Fifteen Rounds at One Interface: A Nanobody Against an Archaeal Response Regulator

The target is a response regulator from Archaea, possibly one domain of it: MKKIVMVVDDDGEVRKTLVDVLSSFFEVIEASSGEAAVKLFCKHTPHVILMDIAMPGMSGIEATRKIKEKHPRAKVIGLSAYHDTRGQEMLKAGAREVLPKPASLAVLLERIRWHLEHNNNNKRD
The starting nanobody, numbered sequentially from its first residue: EVQLQASGGGLVQAGGSLRLSCAASGSFNFILSMAWYRQSPGKERELVAKSGLEGNDYADSVKGRFTISNDAAKNTVDLQMNSLKPEDTAVYYCNAGLLARVDGRSLREDVWGQGTQVTVSS

Predicted structure:
Amino acid sequence: MKKIVMVVDDDGEVRKTLVDVLSSFFEVIEASSGEAAVKLFCKHTPHVILMDIAMPGMSGIEATRKIKEKHPRAKVIGLSAYHDTRGQEMLKAGAREVLPKPASLAVLLERIRWHLEHNNNNKRD
Amino acid sequence: EVQLQASGGGLVQAGGSLRLSCAASGSFNFILSMAWYRQSPGKERELVAKSGLEGNDYADSVKGRFTISNDAAKNTVDLQMNSLKPEDTAVYYCNAGLLARVDGRSLREDVWGQGTQVTVSS
Repeated sequence: MKKIVMVVDDDGEVRKTLVDVLSSFFEVIEASSGEAAVKLFCKHTPHVILMDIAMPGMSGIEATRKIKEKHPRAKVIGLSAYHDTRGQEMLKAGAREVLPKPASLAVLLERIRWHLEHNNNNKRD
Repeated sequence: EVQLQASGGGLVQAGGSLRLSCAASGSFNFILSMAWYRQSPGKERELVAKSGLEGNDYADSVKGRFTISNDAAKNTVDLQMNSLKPEDTAVYYCNAGLLARVDGRSLREDVWGQGTQVTVSS
């Protein structure tokens, strides 16, 4: 059975690009808002979540905090826009890692695979 | 607006080596692919090497002599050119397929760098 990755981004073209690339490797579910991500997590319990930080309404930080409150082992990778300085808040909300945009899709795939295979938090030293 | 900056060209004797580098900068979400093309006077621009998620592709004329490599942290692609021949003389261009941000929207774009001259003397 393929692992389940959830992609959360309000930008439809970003979501479509990630779904297109990742569906060759994983079962992919998508959410276009933080509110939708929280609801879909409760229903599907994805193995890894790619969570955009900057979204209208519920931010990725708030969504991560809500998910981690109910599911402390949830594996969230934050995606930070080039000019967004909220990466530390995302880590404090419980994300295991924050990757910048722009990022190579190859790097993103490598990090998803790493988190799927390791149950310990990825701490940056 | 996305920019590609190529460097590393020059003059070298046949059998020598050069390393080309290309760096992407600007407003984009993802790099989908990076490639090197070349163009000799009077000829069409041709693919030399391409790096993507499905691995690397090379023109038959350069296989075993050229190696493309990525540094994803720096958004760069390099072309190591060994055993250079006079036939490799050309202007080399880097190319990237990107998911760019334009006016607050994401668009797939194909971006080209300025050429860098490689001249191989016999």
Every structure and every binding effect described here was computed, not measured.

The first candidate carried two mutations, L32E in CDR1 and R108W in CDR3, and its predicted affinity was lower than that of the starting design, which remained the reference. In the reference, L32 lay against the target's L105, while R108 formed a hydrogen bond to the target's T17 and a salt bridge with its D20. The model gave no reliable placement for either new side chain. Tryptophan has no charge to pair with D20, which may have contributed, but the pair was tested together and the loss cannot be assigned.

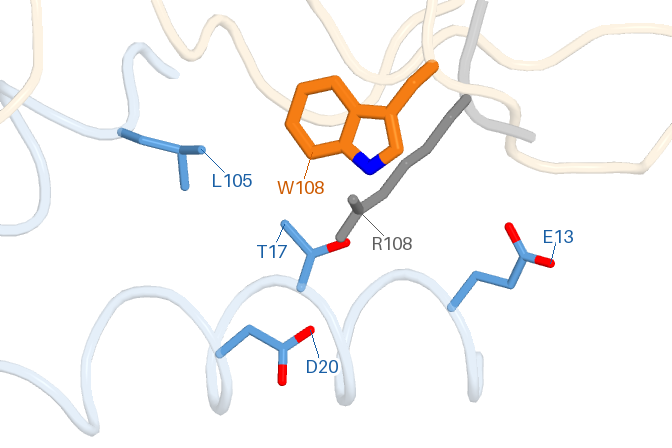
Mutation R108W, with the old side chain in gray, the new one in orange and the target's E13, T17, D20 and L105 in blue. Only one of the repeated predictions is pictured each time, with dashes for its possible hydrogen bonds; the description keeps to bonds found in a majority of the models.

Next came L32I in CDR1 with S106G in CDR3. This candidate was a poorer predicted binder, so the reference stayed unchanged. S106 had made a hydrogen bond to the target's D11, and L32 had rested on L105; neither replacement was placed with confidence. Glycine has no side chain with which to hydrogen-bond, a plausible part of the loss, though the result belongs to the pair.

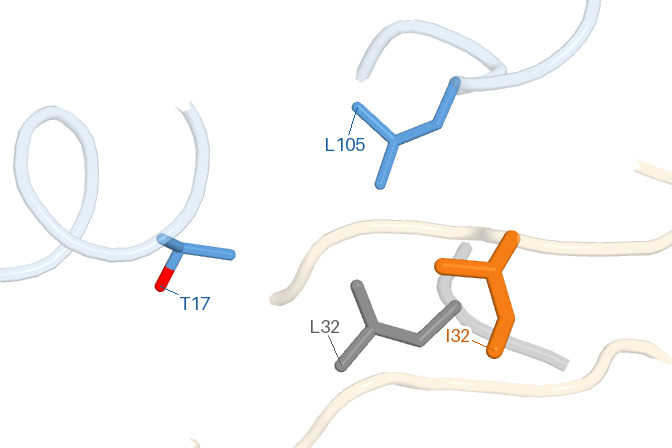
Mutation L32I, shown with the target's T17 and L105.

N29K, a single mutation in CDR1, also lowered predicted affinity and was not kept. In the reference, N29 touched the target's V14 and shared a backbone-to-backbone hydrogen bond with its A103. The position of K29 was uncertain. A long, charged side chain is probably a poor neighbor for nonpolar V14.

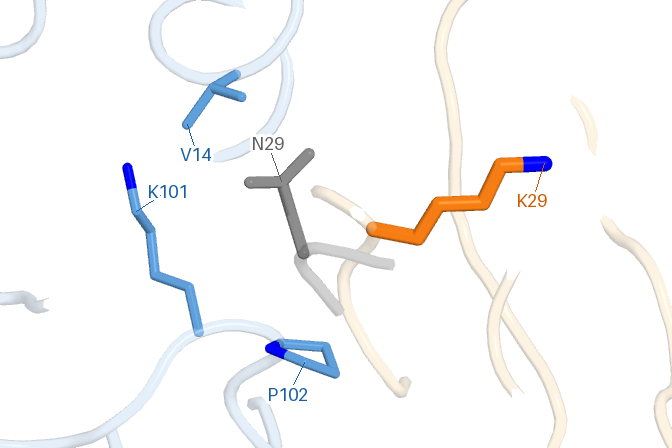
Mutation N29K, shown with the target's V14, K101 and P102.

I31V in CDR1 was then combined with G55K in CDR2. Predicted affinity was higher, and the candidate became the new reference. The mutated residues themselves explain little: position 31 stayed in light contact with the target's A103 and L105, and position 55 had no lasting contact before or after. The change appeared beside K55, where the binder's E54 now lay against the target's F25 and formed a salt bridge with its R113. L53 lost its contact with V21. The opposite charges of E54 and R113 could account for some of the gain.

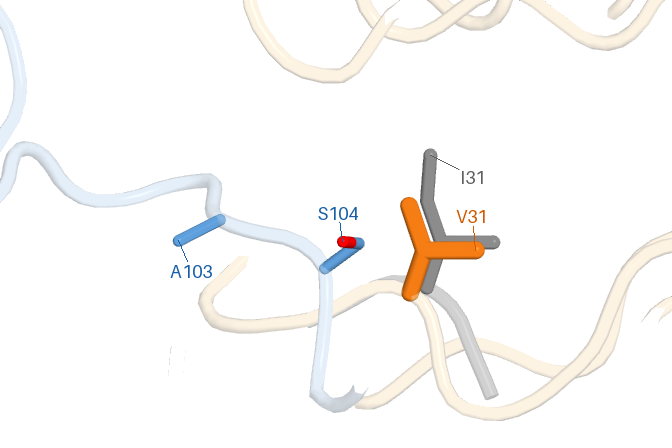
Mutation I31V, shown with the target's A103 and S104.

L32I was now tried alone, and predicted affinity was essentially unchanged; the reference stayed. L32 had only brushed the target's T17 and L105, whereas I32 rested more firmly on both, and L53 regained V21. Leucine and isoleucine are similar in size and equally nonpolar, which fits the small effect. The result also hints that S106G did more of the harm in the earlier pair, although that pair was tested in a slightly different design.

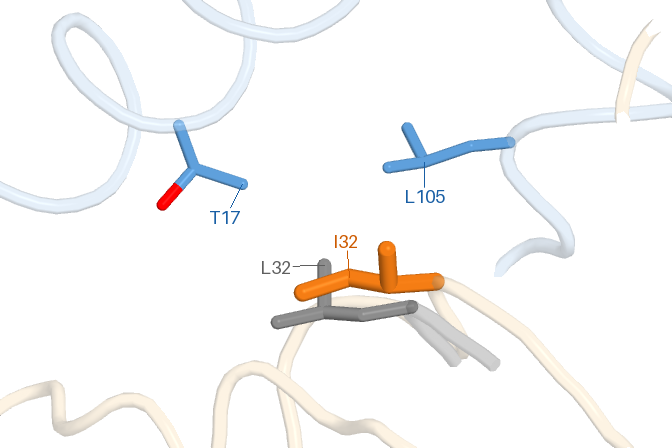
Mutation L32I, shown with the target's T17 and L105.

N29W and V31Y put two large aromatic residues into CDR1. The candidate was a poorer predicted binder, and the reference was retained. N29 had contacted V14 and held the backbone bond with A103, while V31 had touched A103 and L105 lightly. Neither new ring had a dependable position in the model. Their added bulk may have been hard to fit, but which one mattered more is unknown.

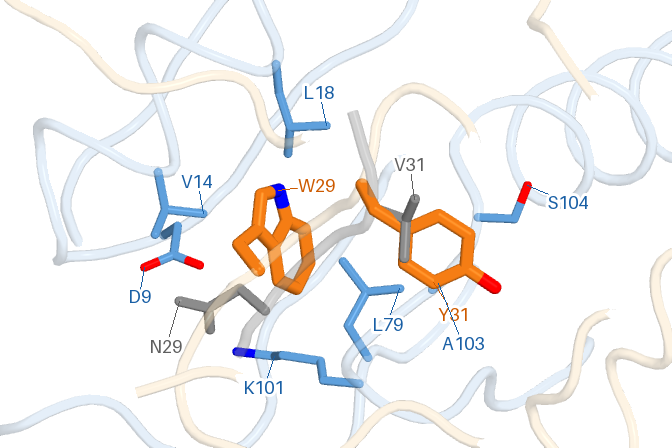
Mutations N29W and V31Y, shown with the target's D9, V14, L18, L79, K101, A103 and S104.

V31I restored the starting residue at position 31 while leaving K55 in place. Predicted affinity held steady, and V31 was kept. Both side chains grazed the target's A103 and L105, as might be expected of two similar aliphatic groups. Because undoing I31V cost nothing noticeable, G55K probably supplied most of the gain from that earlier pair.

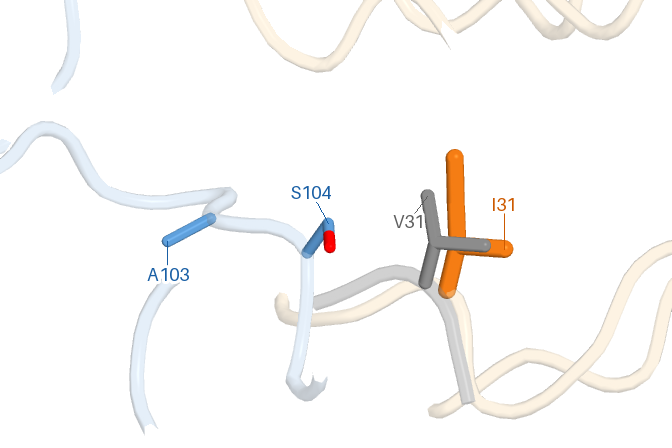
Mutation V31I, shown with the target's A103 and S104.

F30P, also in CDR1, made the candidate a far poorer predicted binder, and it was set aside. F30 had lain against V14, L18 and L105, a nonpolar patch on the target. The model could not settle on a position for P30. Proline is smaller and lacks an aromatic ring, so it probably covered that patch less well.

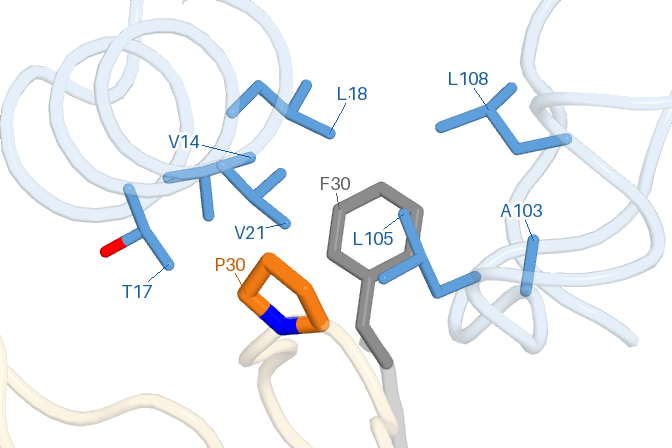
Mutation F30P, shown with the target's V14, T17, L18, V21, A103, L105 and L108.

With L32Y, predicted affinity was lower, and L32 remained in the reference. The leucine had made only light contact with T17 and L105, and the model was unsure where the tyrosine would go. Tyrosine is considerably bulkier, so space may have been the problem.

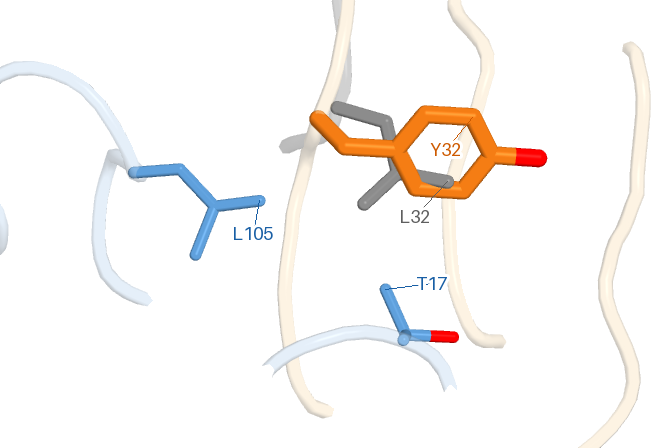
Mutation L32Y, shown with the target's T17 and L105.

L99P moved attention to CDR3. Its predicted affinity was much lower, and the reference did not change. L99 had rested on the target's E13 and V14, and no trustworthy position emerged for P99. Proline offers a smaller nonpolar surface than leucine, a likely disadvantage beside V14.

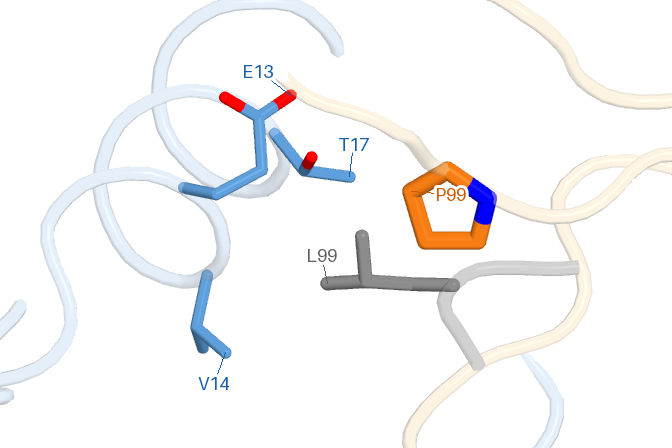
Mutation L99P, with the variant laid onto the earlier design's pose and the target's E13, V14 and T17 shown.

N29A and F30Y changed neighboring CDR1 residues together. This candidate was a poorer predicted binder and was not carried forward. The reference's N29 had contacted V14 and bonded through its backbone to A103; F30 had covered V14, L18 and L105. Both replacements were placed without confidence. Alanine's small side chain offers less contact to V14, but the pair alone does not show which mutation was costly.

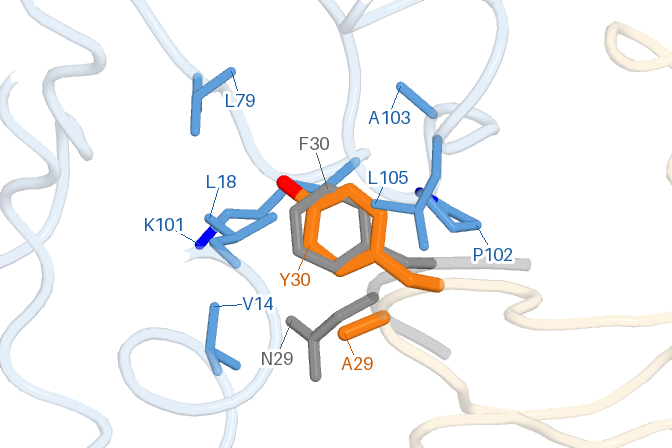
Mutations N29A and F30Y, shown with the target's V14, L18, L79, K101, P102, A103 and L105.

L53F in CDR2 was paired with R108V in CDR3, and predicted affinity fell sharply; the reference stood. L53 had lain against the target's F25, L105 and A106. R108 had formed salt bridges with E13 and D20 and a hydrogen bond to T17, despite sitting near the like-charged K16. Neither new residue was modelled reliably. Valine cannot replace arginine's charge, a probable cost, while the share due to L53F remains open.

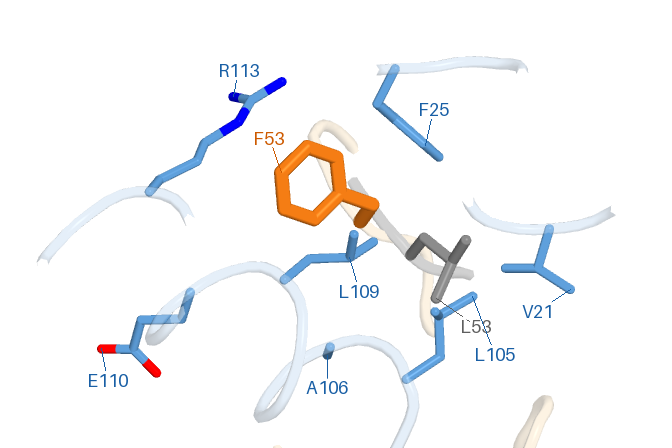
Mutation L53F, shown with the target's V21, F25, L105, A106, L109, E110 and R113.

L32E, now on its own, left predicted affinity about where it was, and L32 was kept. E32 rested on L105, while L99 lost its contact with E13. This position evidently did not depend on a nonpolar side chain. The result suggests that R108W caused more of the loss when the two were combined, with the caution that the reference had since changed.

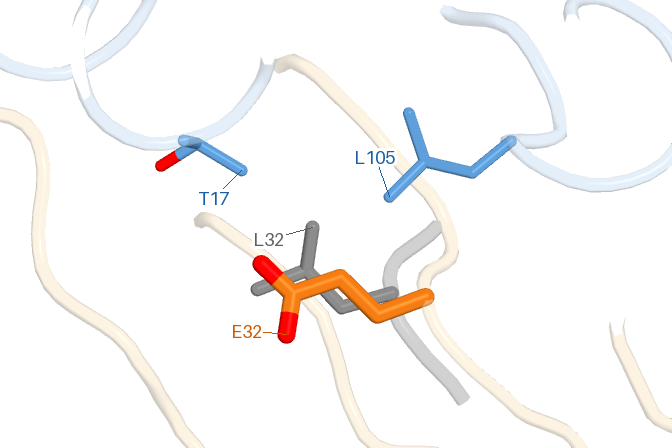
Mutation L32E, shown with the target's T17 and L105.

F30Y was also tested alone. The candidate was a far better predicted binder and became the reference. Y30 kept the contacts with V14 and L18, exchanged L105 for L108, and added K101 and A103. L32 gained T17, while N29 lost V14 and L99 lost E13. Tyrosine keeps an aromatic ring and adds a polar hydroxyl, which may suit a site where nonpolar residues meet a lysine. The contrast with the earlier pair points to N29A as the costly partner there.

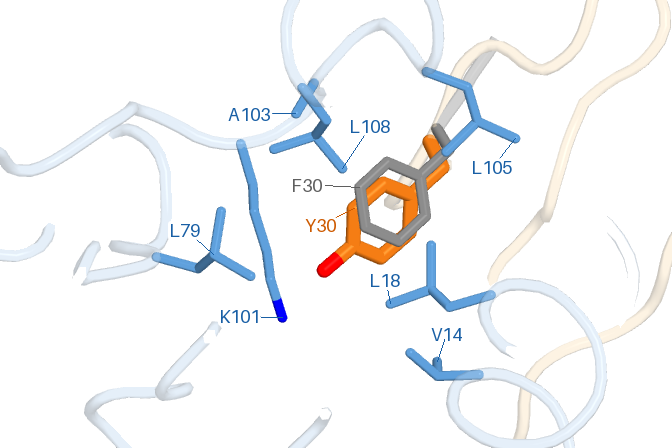
Mutation F30Y, shown with the target's V14, L18, L79, K101, A103, L105 and L108.

G97Q and E109A, both in CDR3, were introduced together. Predicted affinity was higher again, and this candidate replaced the reference. Neither position had a lasting target contact before or after, so the contacts do not explain the gain, nor can it be divided between the two.

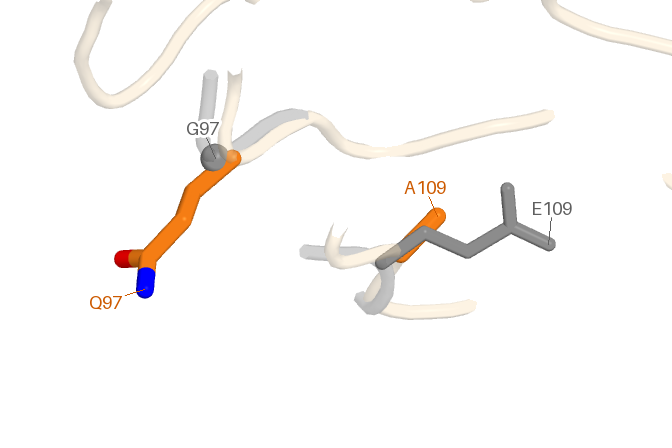
Mutations G97Q and E109A, with no target residue close enough to be drawn.

This last candidate was the overall best, a far better predicted binder than the starting design. It carried F30Y, I31V, G55K, G97Q and E109A.

The final nanobody: EVQLQASGGGLVQAGGSLRLSCAASGSFNYVLSMAWYRQSPGKERELVAKSGLEKNDYADSVKGRFTISNDAAKNTVDLQMNSLKPEDTAVYYCNAQLLARVDGRSLRADVWGQGTQVTVSS

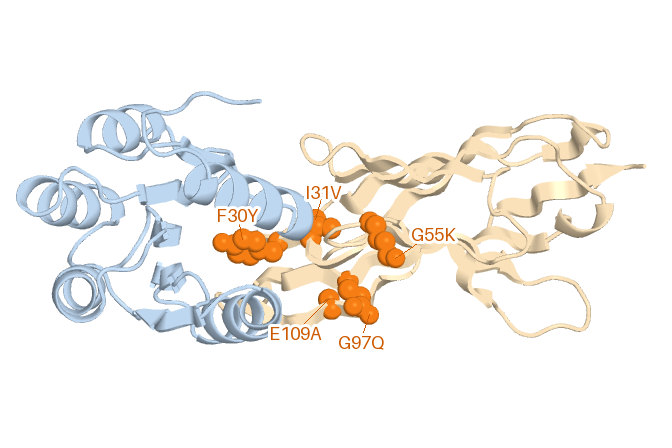
The whole final complex, with the target in pale blue, the binder in pale orange and the side chains that differ from the start as orange spheres.

For this target, the predictions favored an aromatic side chain at position 30, with tyrosine well ahead of phenylalanine and proline much worse. In the final model, Y30 covered the target's V14, L18, K101, A103 and L105. Beside it, N29 is best kept: its backbone bonded to A103, lysine was unfavorable alone, and alanine and tryptophan appeared only in losing pairs. Leucine suited position 99, against V14 and T17, and proline should be avoided there. L53 covered F25, L105 and A106; phenylalanine remains unresolved because it was tested only with R108V.

Charge and polarity mattered around this nonpolar center. The final model paired the binder's E54 with the target's R113, and its R101 with D11, which S106 also hydrogen-bonded. These are sensible features to preserve, though E54 and R101 were never mutated and S106G was tested only in a pair. Replacing R108 with an uncharged residue coincided with losses both times, always alongside another mutation, yet R108 had no steady contact in the final model, so its role is uncertain.

Position 32 accepted leucine, isoleucine or glutamate, but not tyrosine. Position 31 accepted valine or isoleucine, while tyrosine there was tested only beside N29W. Finally, G55K, G97Q and E109A came with gains without touching the target themselves, so positions outside the direct contacts also deserve testing, even when the reason for a gain stays unclear.